Designing a nanobody against a NifB/NifX family protein

The surface covered by the binder consisted of an exposed strand, the loop that follows it and a neighboring helix, where hydrophobic side chains lie beside positively charged ones. The target was a NifB/NifX family molybdenum-iron cluster-binding protein from an unclassified Butyrivibrio, and the binder was a 126-residue nanobody. All structures and changes in binding described here were predicted, not measured.

Target sequence: MSYLIAVATSDGEIIDTHFGHADSFLILEVDEDGNYEEIEERDVRSACGGGEDCVRCSGSIMNDVAENLKDVDFVLCARSGPHAEEVLRRYGIAILDVIMPIDKAVPKIHKFRERYRTNVLI

Starting nanobody: QVQLQESGGGLVQAGGSLRLSCAASGSIEEYYLAGWYRQAPGKEREFVAGIISDGSTYYADSVKGRFTISRDNAKNTVYLQMNSLKPEDTAVYYCAVNLYQINVDVLLWDFFMDYWGQGTQVTVSS

The two are predicted to dock like this:
């Protein structure tokens, strides 16, 4: 059974973008064997202004982003924060903060998913 | 292209000490995270200790106060000093490294390790 990963990326190759600063997510479909395809890029409103502290993030926009991604099982971004994690968890979405190539990250997510199945702990 | 080699294992009496080394070779110039894991017969591999690039260290509860992880950046080598060894510490010890920045729970680190050593046996006799 396939599943979806949303990736915050500026170049389509490296996971490099803060969740709240992203204005789009690259959506990957991963099959049972761990092979994946890029199926779309979803536009979203950026929930946060510049900077790292996320104090200036819009909670309503963040909820809208999570609703947009509700069919996604995993979100991969460079940085998120406890508010984003809490919001996404209510939709059953696991969020992981990593900075690495997409093609290195997907196999690691696939292995994690298989070992823990529906476990979405962060 | 990157190889990790553990050394320093062996047989020791309970209460004794061993120092494990993990030397990285190949084209590795730096790594973000290094860790030690161990696997006893019939059990799953478990986290022992880890060190990240900022010098922060992490330990499994079962080894806190007895084991110390350290890193020599000049030699590209990670160490595990194991004191007050117990028979339950008997296992094959593996080092592992991750090249990429991650900010995830320590319990997830094994899924992100890029390279693993071949292991060194530690046996603690009673």
């Amino acid at each position: 059974m396939s599943y979806l990963i949303a990736v915050a990326t500026s170049d389509g190759e490296i996971i490099d973008t803060h969740f709240g600063h992203a204005d789009s997510f690259l959506i990957l479909e991963v099959d049972e064997d761990g092979n994946y395809e890029e199926i779309e890029e979803r536009d979203v409103r950026s929930a946060c202004g510049g900077g790292e502290d996320c104090v200036r993030c819009s909670g309503s926009i963040m909820n809208d982003v999570a609703e947009n991604l509700k069919d996604v099982d995993f979100v991969l971004c460079a940085r998120s924060g406890p508010h984003a994690e809490e919001v996404l968890r209510r939709y059953g979405i696991a969020i992981l903060d990593v900075i690495m190539p997409i093609d290195k990250a997907v196999p690691k997510i696939h292995k994690f998913r298989e070992r823990y199945r529906t476990n979405v702990l962060i | 292209q990157v190889q990790l080699q553990e050394s320093g294992g062996g047989l020791v009496q309970a209460g004794g000490s061993l120092r494990l080394s993990c030397a990285a070779s190949g084209s590795i110039e730096e790594y973000y995270l290094a860790g030690w894991y161990r696997q006893a017969p019939g059990k799953e591999r478990e986290f022992v200790a880890g060190i990240i690039s900022d010098g922060s260290t992490y330990y499994a509860d079962s080894v806190k106060g007895r084991f110390t992880i350290s890193r020599d950046n000049a030699k590209n080598t990670v160490y595990l000093q194991m004191n007050s060894l117990k028979p339950e510490d008997t296992a094959v010890y593996y080092c592992a490294v991750n090249l990429y920045q991650i900010n995830v729970d320590v319990l997830l680190w094994d899924f992100f390790m890029d390279y693993w050593g071949q292991g060194t046996q530690v046996t603690v006799s009673s």

Residues are numbered sequentially along each chain, not by an antibody scheme. At the start, the nanobody made its contacts through its third hypervariable loop, CDR3. Binder residues 100 to 104 ran along the target's L96 to P101, while binder residues 108 to 114 met the helix bearing the target's K108, K111, F112 and R115. Each design was made from, and compared with, the best so far, called the template. All changes were in the binder.

1. Y100W/Q101E/D110T/F112L altered four contact residues. Y100 had rested on the target's M100, P101 and K104, Q101 had a backbone hydrogen bond to I99, D110 a salt bridge to R115, and binder F112 lay against V98, M100 and K108. Computed against the template, the result was negative for binding, and the changes were dropped. E101 kept the backbone bond, but W100 lost K104 and T110 lost the salt bridge. L112 held only K108, now with a backbone hydrogen bond. These losses probably added up.

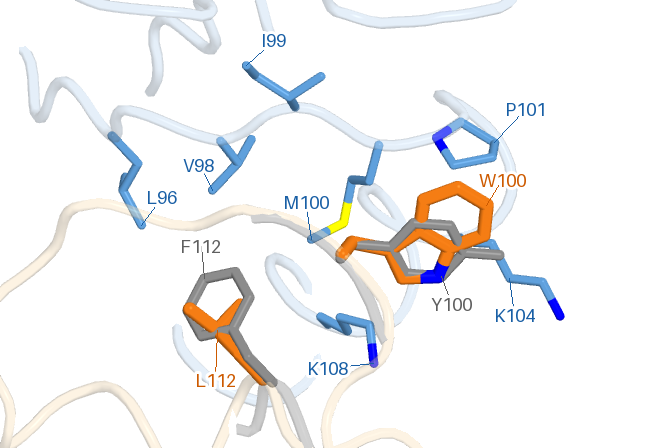
Y100W and F112L near target V98, M100, P101, K104 and K108, with old side chains gray, new ones orange and target residues blue. Throughout, dashed lines are the polar contacts of just the one model drawn; some don't hold up in repeat predictions, and the text doesn't count them.

2. N98L replaced a CDR3 asparagine that had no steady contact with the target. The variant showed better predicted binding and became the template. The leucine only grazed the target's K108, too little to explain the gain. It may have helped support the loop's shape.

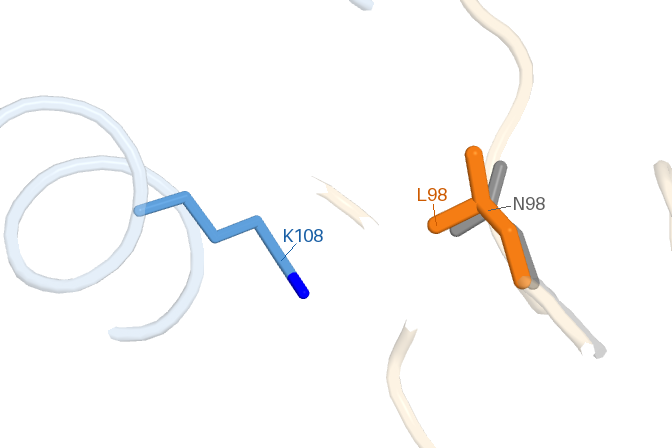
N98L beside target K108.

3. Y100F/I102V/V104I/L108M made conservative changes at residues touching the target's M100, P101 and K104 (from position 100), V98 (102), L96 (104) and F112 (108). Carrying them, the nanobody was predicted to be a stronger binder, and all four were kept. These contacts persisted, and M108 also reached the target's L96. Flexible methionine may have filled the hydrophobic patch more fully, although no change was tested alone.

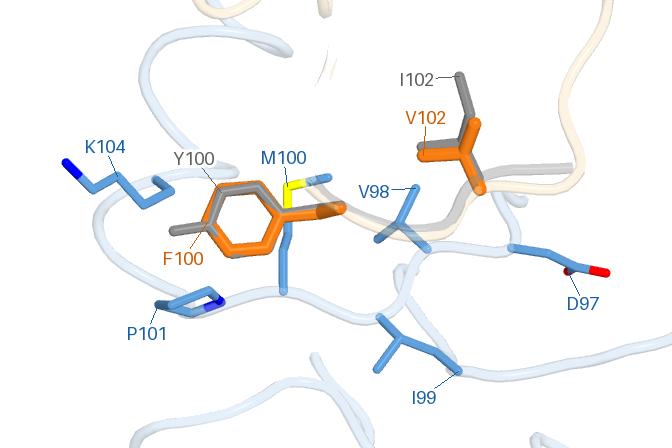
Y100F and I102V along target D97 to P101 and K104.

4. Q101F/V102Y/I104D/F111Q changed three residues lying on the target's I99, V98 and L96, and the ring resting on its K111, F112, R115 and Y116. Applied to the template, the set was predicted to be very detrimental and was rejected. No reliable binding arrangement emerged. Putting polar groups on hydrophobic surfaces at both the strand and the helix was a plausible cause, as was the added bulk at 102.

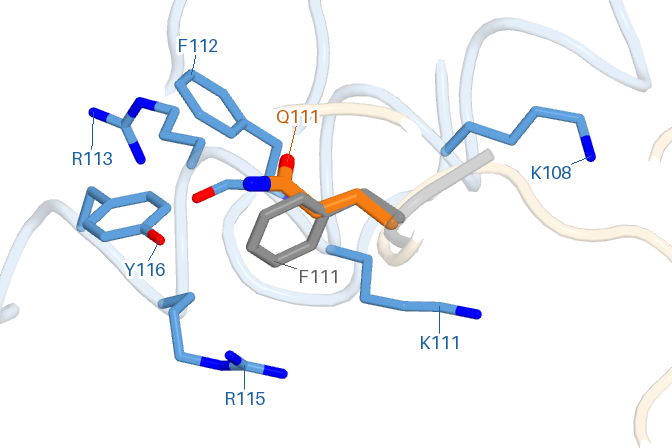
F111Q, with the variant laid onto the template's pose, near target K111, F112, R115 and Y116.

5. F100M/I104M put methionine where the binder touched the target's M100, P101 and K104, and its L96. The modeled complex suggested essentially unchanged binding, so the template stayed. Binder M104 still covered L96, while binder M100 moved onto I99. Q101 lost I99, and binder F112 lost its hydrogen bond to K108. However, N103 gained a hydrogen bond to the target's E85 and L107 reached its Y116, so gains and losses apparently balanced.

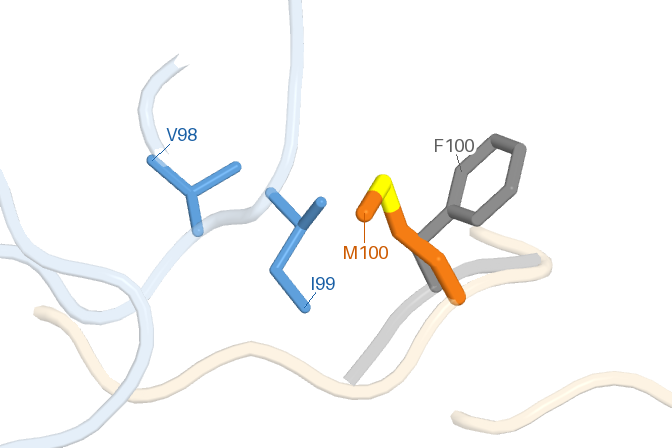
F100M near target V98 and I99, with the template laid onto the new pose.

6. V102F enlarged the side chain that sat on the target's V98. With this change, the nanobody was expected to bind worse, and valine was retained. The ring reached V98, M100, K108 and I109, but the binder shifted. Despite other new contacts, I104 and M108 left the target's L96, and F111 left the target's F112. The ring was probably too large to fit without displacing its neighbors: touching more residues did not mean fitting better.

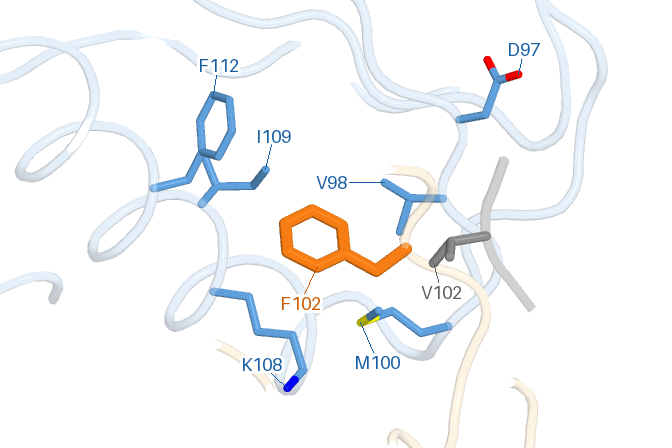
V102F among target V98, M100, K108 and I109.

7. Q101V/F111D changed the residue paired with the target's I99 and the ring lying on its helix. Computed against the template, the pair was strongly negative for binding and was discarded. The model could not place the binder with confidence. Aspartate might seem a good partner for the target's K111 and R115, but it could hardly cover their hydrocarbon stems or the nearby aromatic rings. A contribution from Q101V could not be excluded.

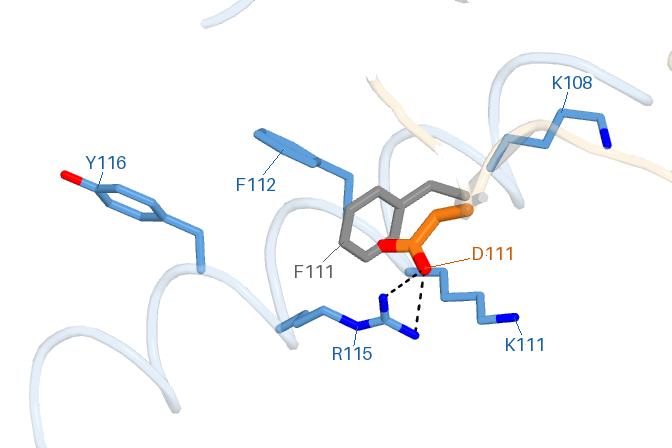
F111D near target K111, F112, R115 and Y116.

8. F100Y/F111Y added a hydroxyl to each of two rings, one on the target's M100, P101 and K104, the other on its helix. The variant showed about the same predicted binding and was not adopted. Y100 kept the same partners. Y111 stayed on the target's K111, F112 and R115, hydrogen bonding to R115 but no longer touching Y116. The rings seemed to matter more than the hydroxyls.

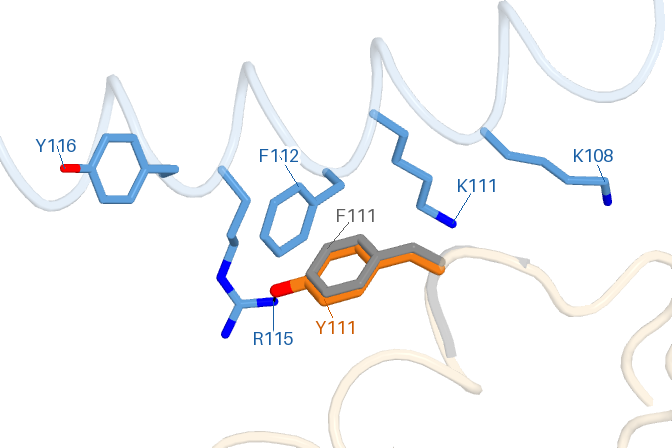
F111Y beside target K111, F112, R115 and Y116.

9. F100Y/F111S/F112R/D114T combined the tyrosine at 100 with changes facing the helix. F111 had covered the target's K111, F112, R115 and Y116, binder F112 had touched M100 and K108, and D114 had formed a salt bridge with K108. The nanobody was predicted to be a much weaker binder, and the template stood. No dependable pose was found. Two rings and a negative charge were gone, and arginine probably met repulsion from the target's lysines.

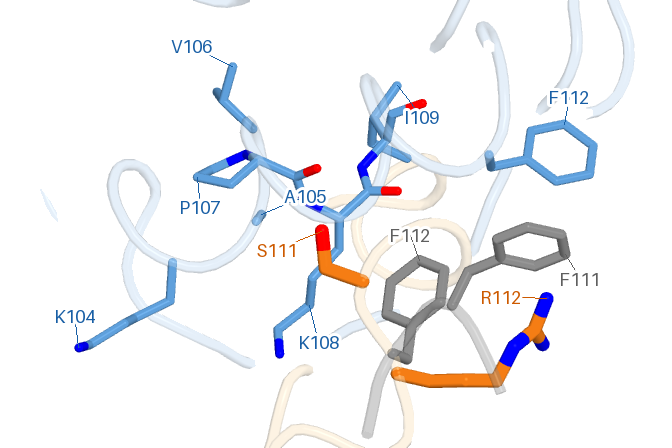
F112R and F111S, with the variant laid onto the template's pose, near target K104, K108, I109 and F112.

10. V102I/I104K changed the residues on the target's V98 and L96. The pair was predicted to be very detrimental to binding and was not kept. I102 still touched V98, but K104 of the binder found no steady partner, and F111 lost the target's K111. Since isoleucine had occupied 102 at the start, the likelier cause was the lysine, whose charge is costly to bury against a leucine.

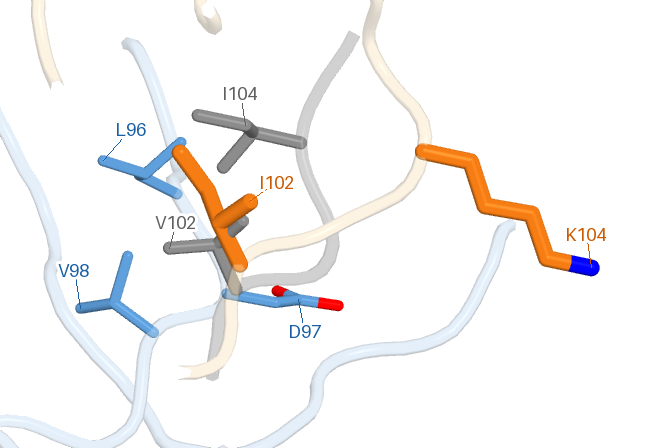
I104K and V102I near target L96, D97 and V98, with the template laid onto the new pose.

11. E29S removed a charge from CDR1, at a residue with no steady target contact. The modeled complex suggested no real change in binding, and the template was retained. Serine made no lasting contact either, as expected for a position outside the interface.

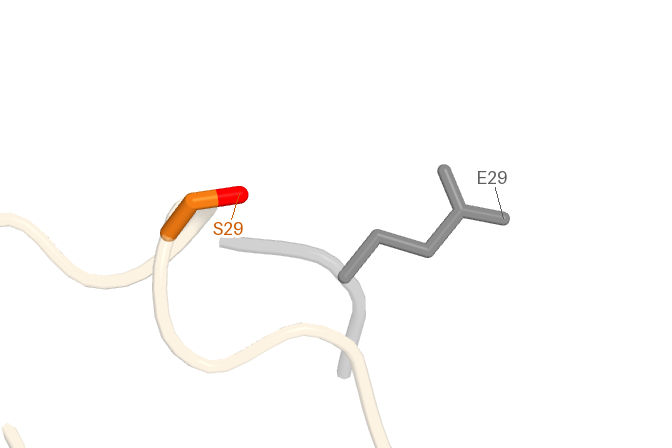
E29S, with the template laid onto the new pose and no target residue close enough to be drawn.

12. N103W/I104A changed the residue whose backbone bonded to the target's D97 and its neighbor on L96. Carrying both, the nanobody was expected to bind far worse, and they were dropped. W103 kept the backbone bond and lay against the target's R79 and D97. However, A104 and M108 were off L96, F111 lost K111, and binder F112 lost the target's M100. Alanine was probably too short to reach L96, though the tryptophan may also have disturbed the loop.

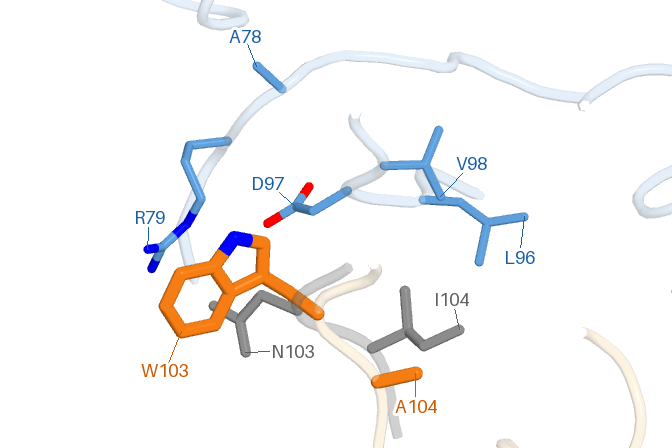
N103W and I104A near target R79, L96 and D97.

13. F100V/I104N/F111M/F112I replaced the isoleucine on the target's L96 and the three rings covering its loop and helix. Computed against the template, the outcome was strongly negative, and the set was rejected. The binder's position was left uncertain. Three replacements were still hydrophobic, which suggested that size and shape mattered too, but the polar asparagine at 104 could also have been responsible.

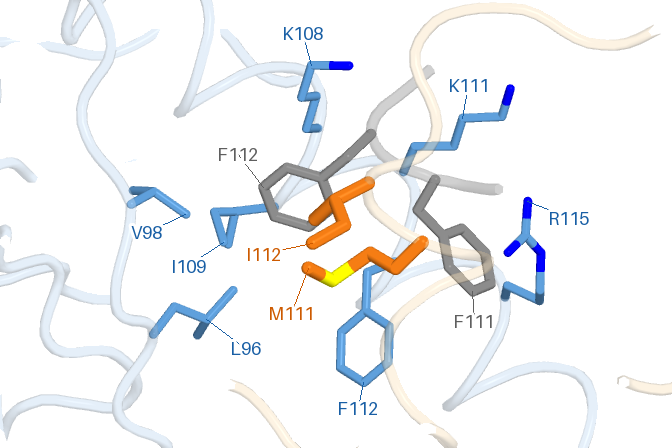
F111M and F112I near target V98, K108, K111, F112 and R115.

14. D105P/D110E changed two aspartates without steady contacts, D110 having lost its initial salt bridge in the intervening templates. The variant showed better predicted binding and became the template. P105 settled on the target's L121, while E110 only brushed R115. Elsewhere, L107 gained the target's F112 and Y116, and framework residue E44 formed a salt bridge with R115. Proline may have stiffened the loop while offering a nonpolar surface, but its effect was not separated from that of D110E.

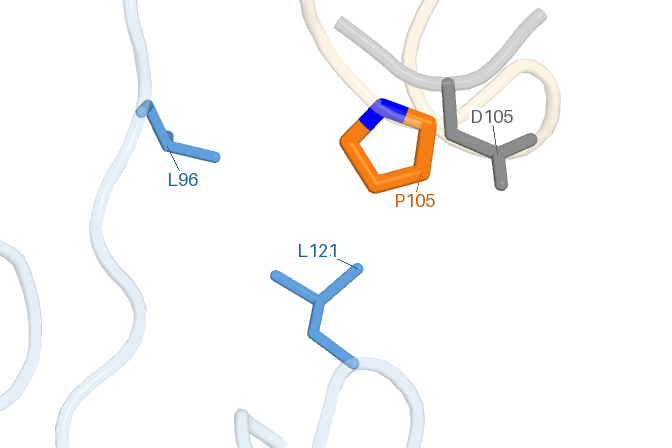
D105P near target L96 and L121.

15. F100Q/Q101W/M108D/F112M changed the residues on the target's loop at 100 and 101, the methionine on its L96, F112 and L121, and the ring on its M100, K108 and I109. The nanobody was predicted to be a far weaker binder, so none was carried forward. No trustworthy complex was obtained. A charge facing the hydrophobic patch, together with the loss of two phenylalanines, offered a likely explanation.

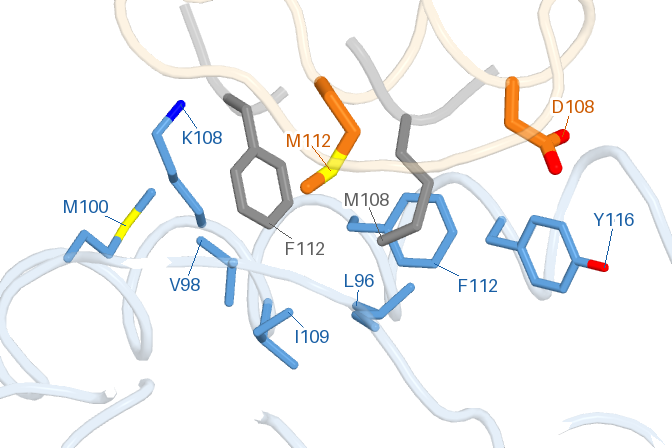
F112M and M108D near target L96, M100, K108, I109 and F112.

16. Q101P/F111Y revisited the backbone partner of the target's I99 and the ring on its helix. The pair was predicted to be neutral for binding, and the template remained. Y111 kept all the phenylalanine's partners, and binder P101 kept both the packing and the backbone hydrogen bond with I99. Proline has no amide hydrogen, so that bond presumably used its carbonyl oxygen.

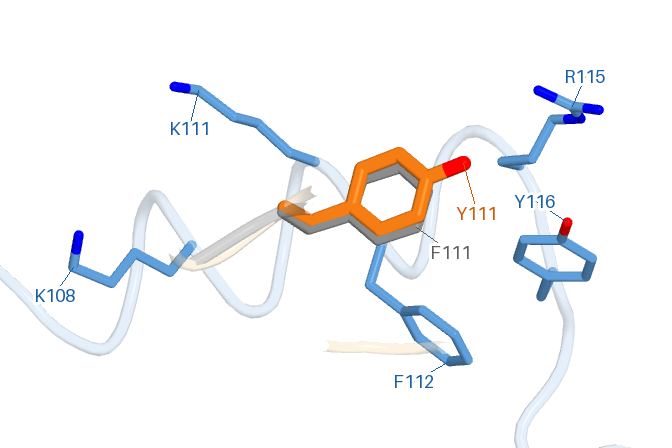
F111Y against target K111, F112, R115 and Y116.

17. V102Y/P105L/F111M/M113Y changed residues touching the target's V98, L121 and helix, and a methionine that skimmed K108. The modeled complex suggested much looser binding, and the changes were discarded. Y102 added contact with the target's M100 and a hydrogen bond to the I99 backbone, M111 reached K108, and E110 formed a salt bridge with R115. But binder F100 lost all its partners, L105 left L121, M111 missed Y116, and Y113 made no steady contact. As in design 6, a ring at 102 may have displaced its neighbors.

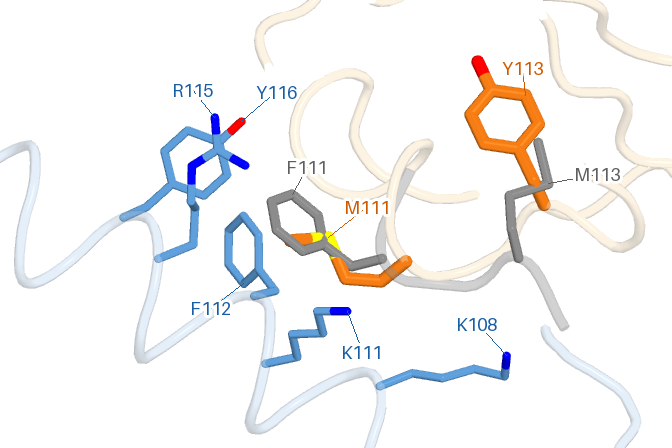
F111M and M113Y near target K108, K111, F112, R115 and Y116.

Design 14 was the best overall, with a confidently modeled interface and far better predicted binding than the start. It carried N98L/Y100F/I102V/V104I/D105P/L108M/D110E.

Final nanobody: QVQLQESGGGLVQAGGSLRLSCAASGSIEEYYLAGWYRQAPGKEREFVAGIISDGSTYYADSVKGRFTISRDNAKNTVYLQMNSLKPEDTAVYYCAVLLFQVNIPVLMWEFFMDYWGQGTQVTVSS

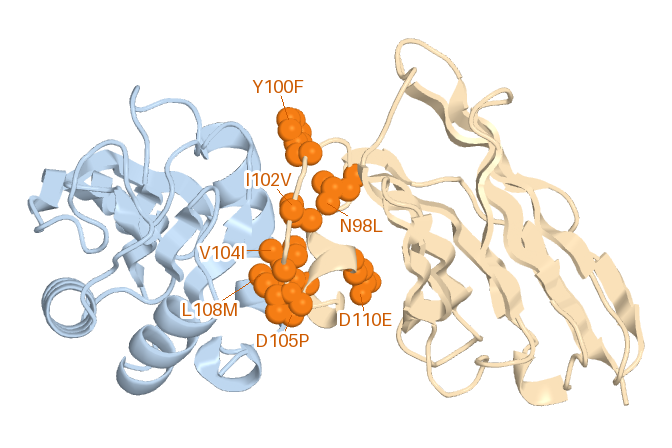
The final complex, with the target pale blue, the binder pale orange and side chains that differ from the start shown as orange spheres.

The predictions favored a CDR3 that paired its backbone at 101 and 103 with the target's I99 and D97 and laid well-fitted hydrophobic side chains alongside. They favored a small branched residue at 102 on V98, and isoleucine or methionine at 104 on L96. In the best design, binder P105, L107 and M108 extended this cover over the target's F112, Y116, V120 and L121. Leucine was preferred to asparagine at 98, despite little contact.

Phenylalanine or tyrosine suited binder position 100 on the target's loop and 111 on its helix, and phenylalanine suited 112 between them. Acidic residues at 44 and 114 complemented the target's R115 and K108. The predictions disfavored a ring at 102, a polar or very small residue at 104, a charge at 108, and loss of the ring at 111 or 112. Of these warnings, only the first was supported by a change tested alone.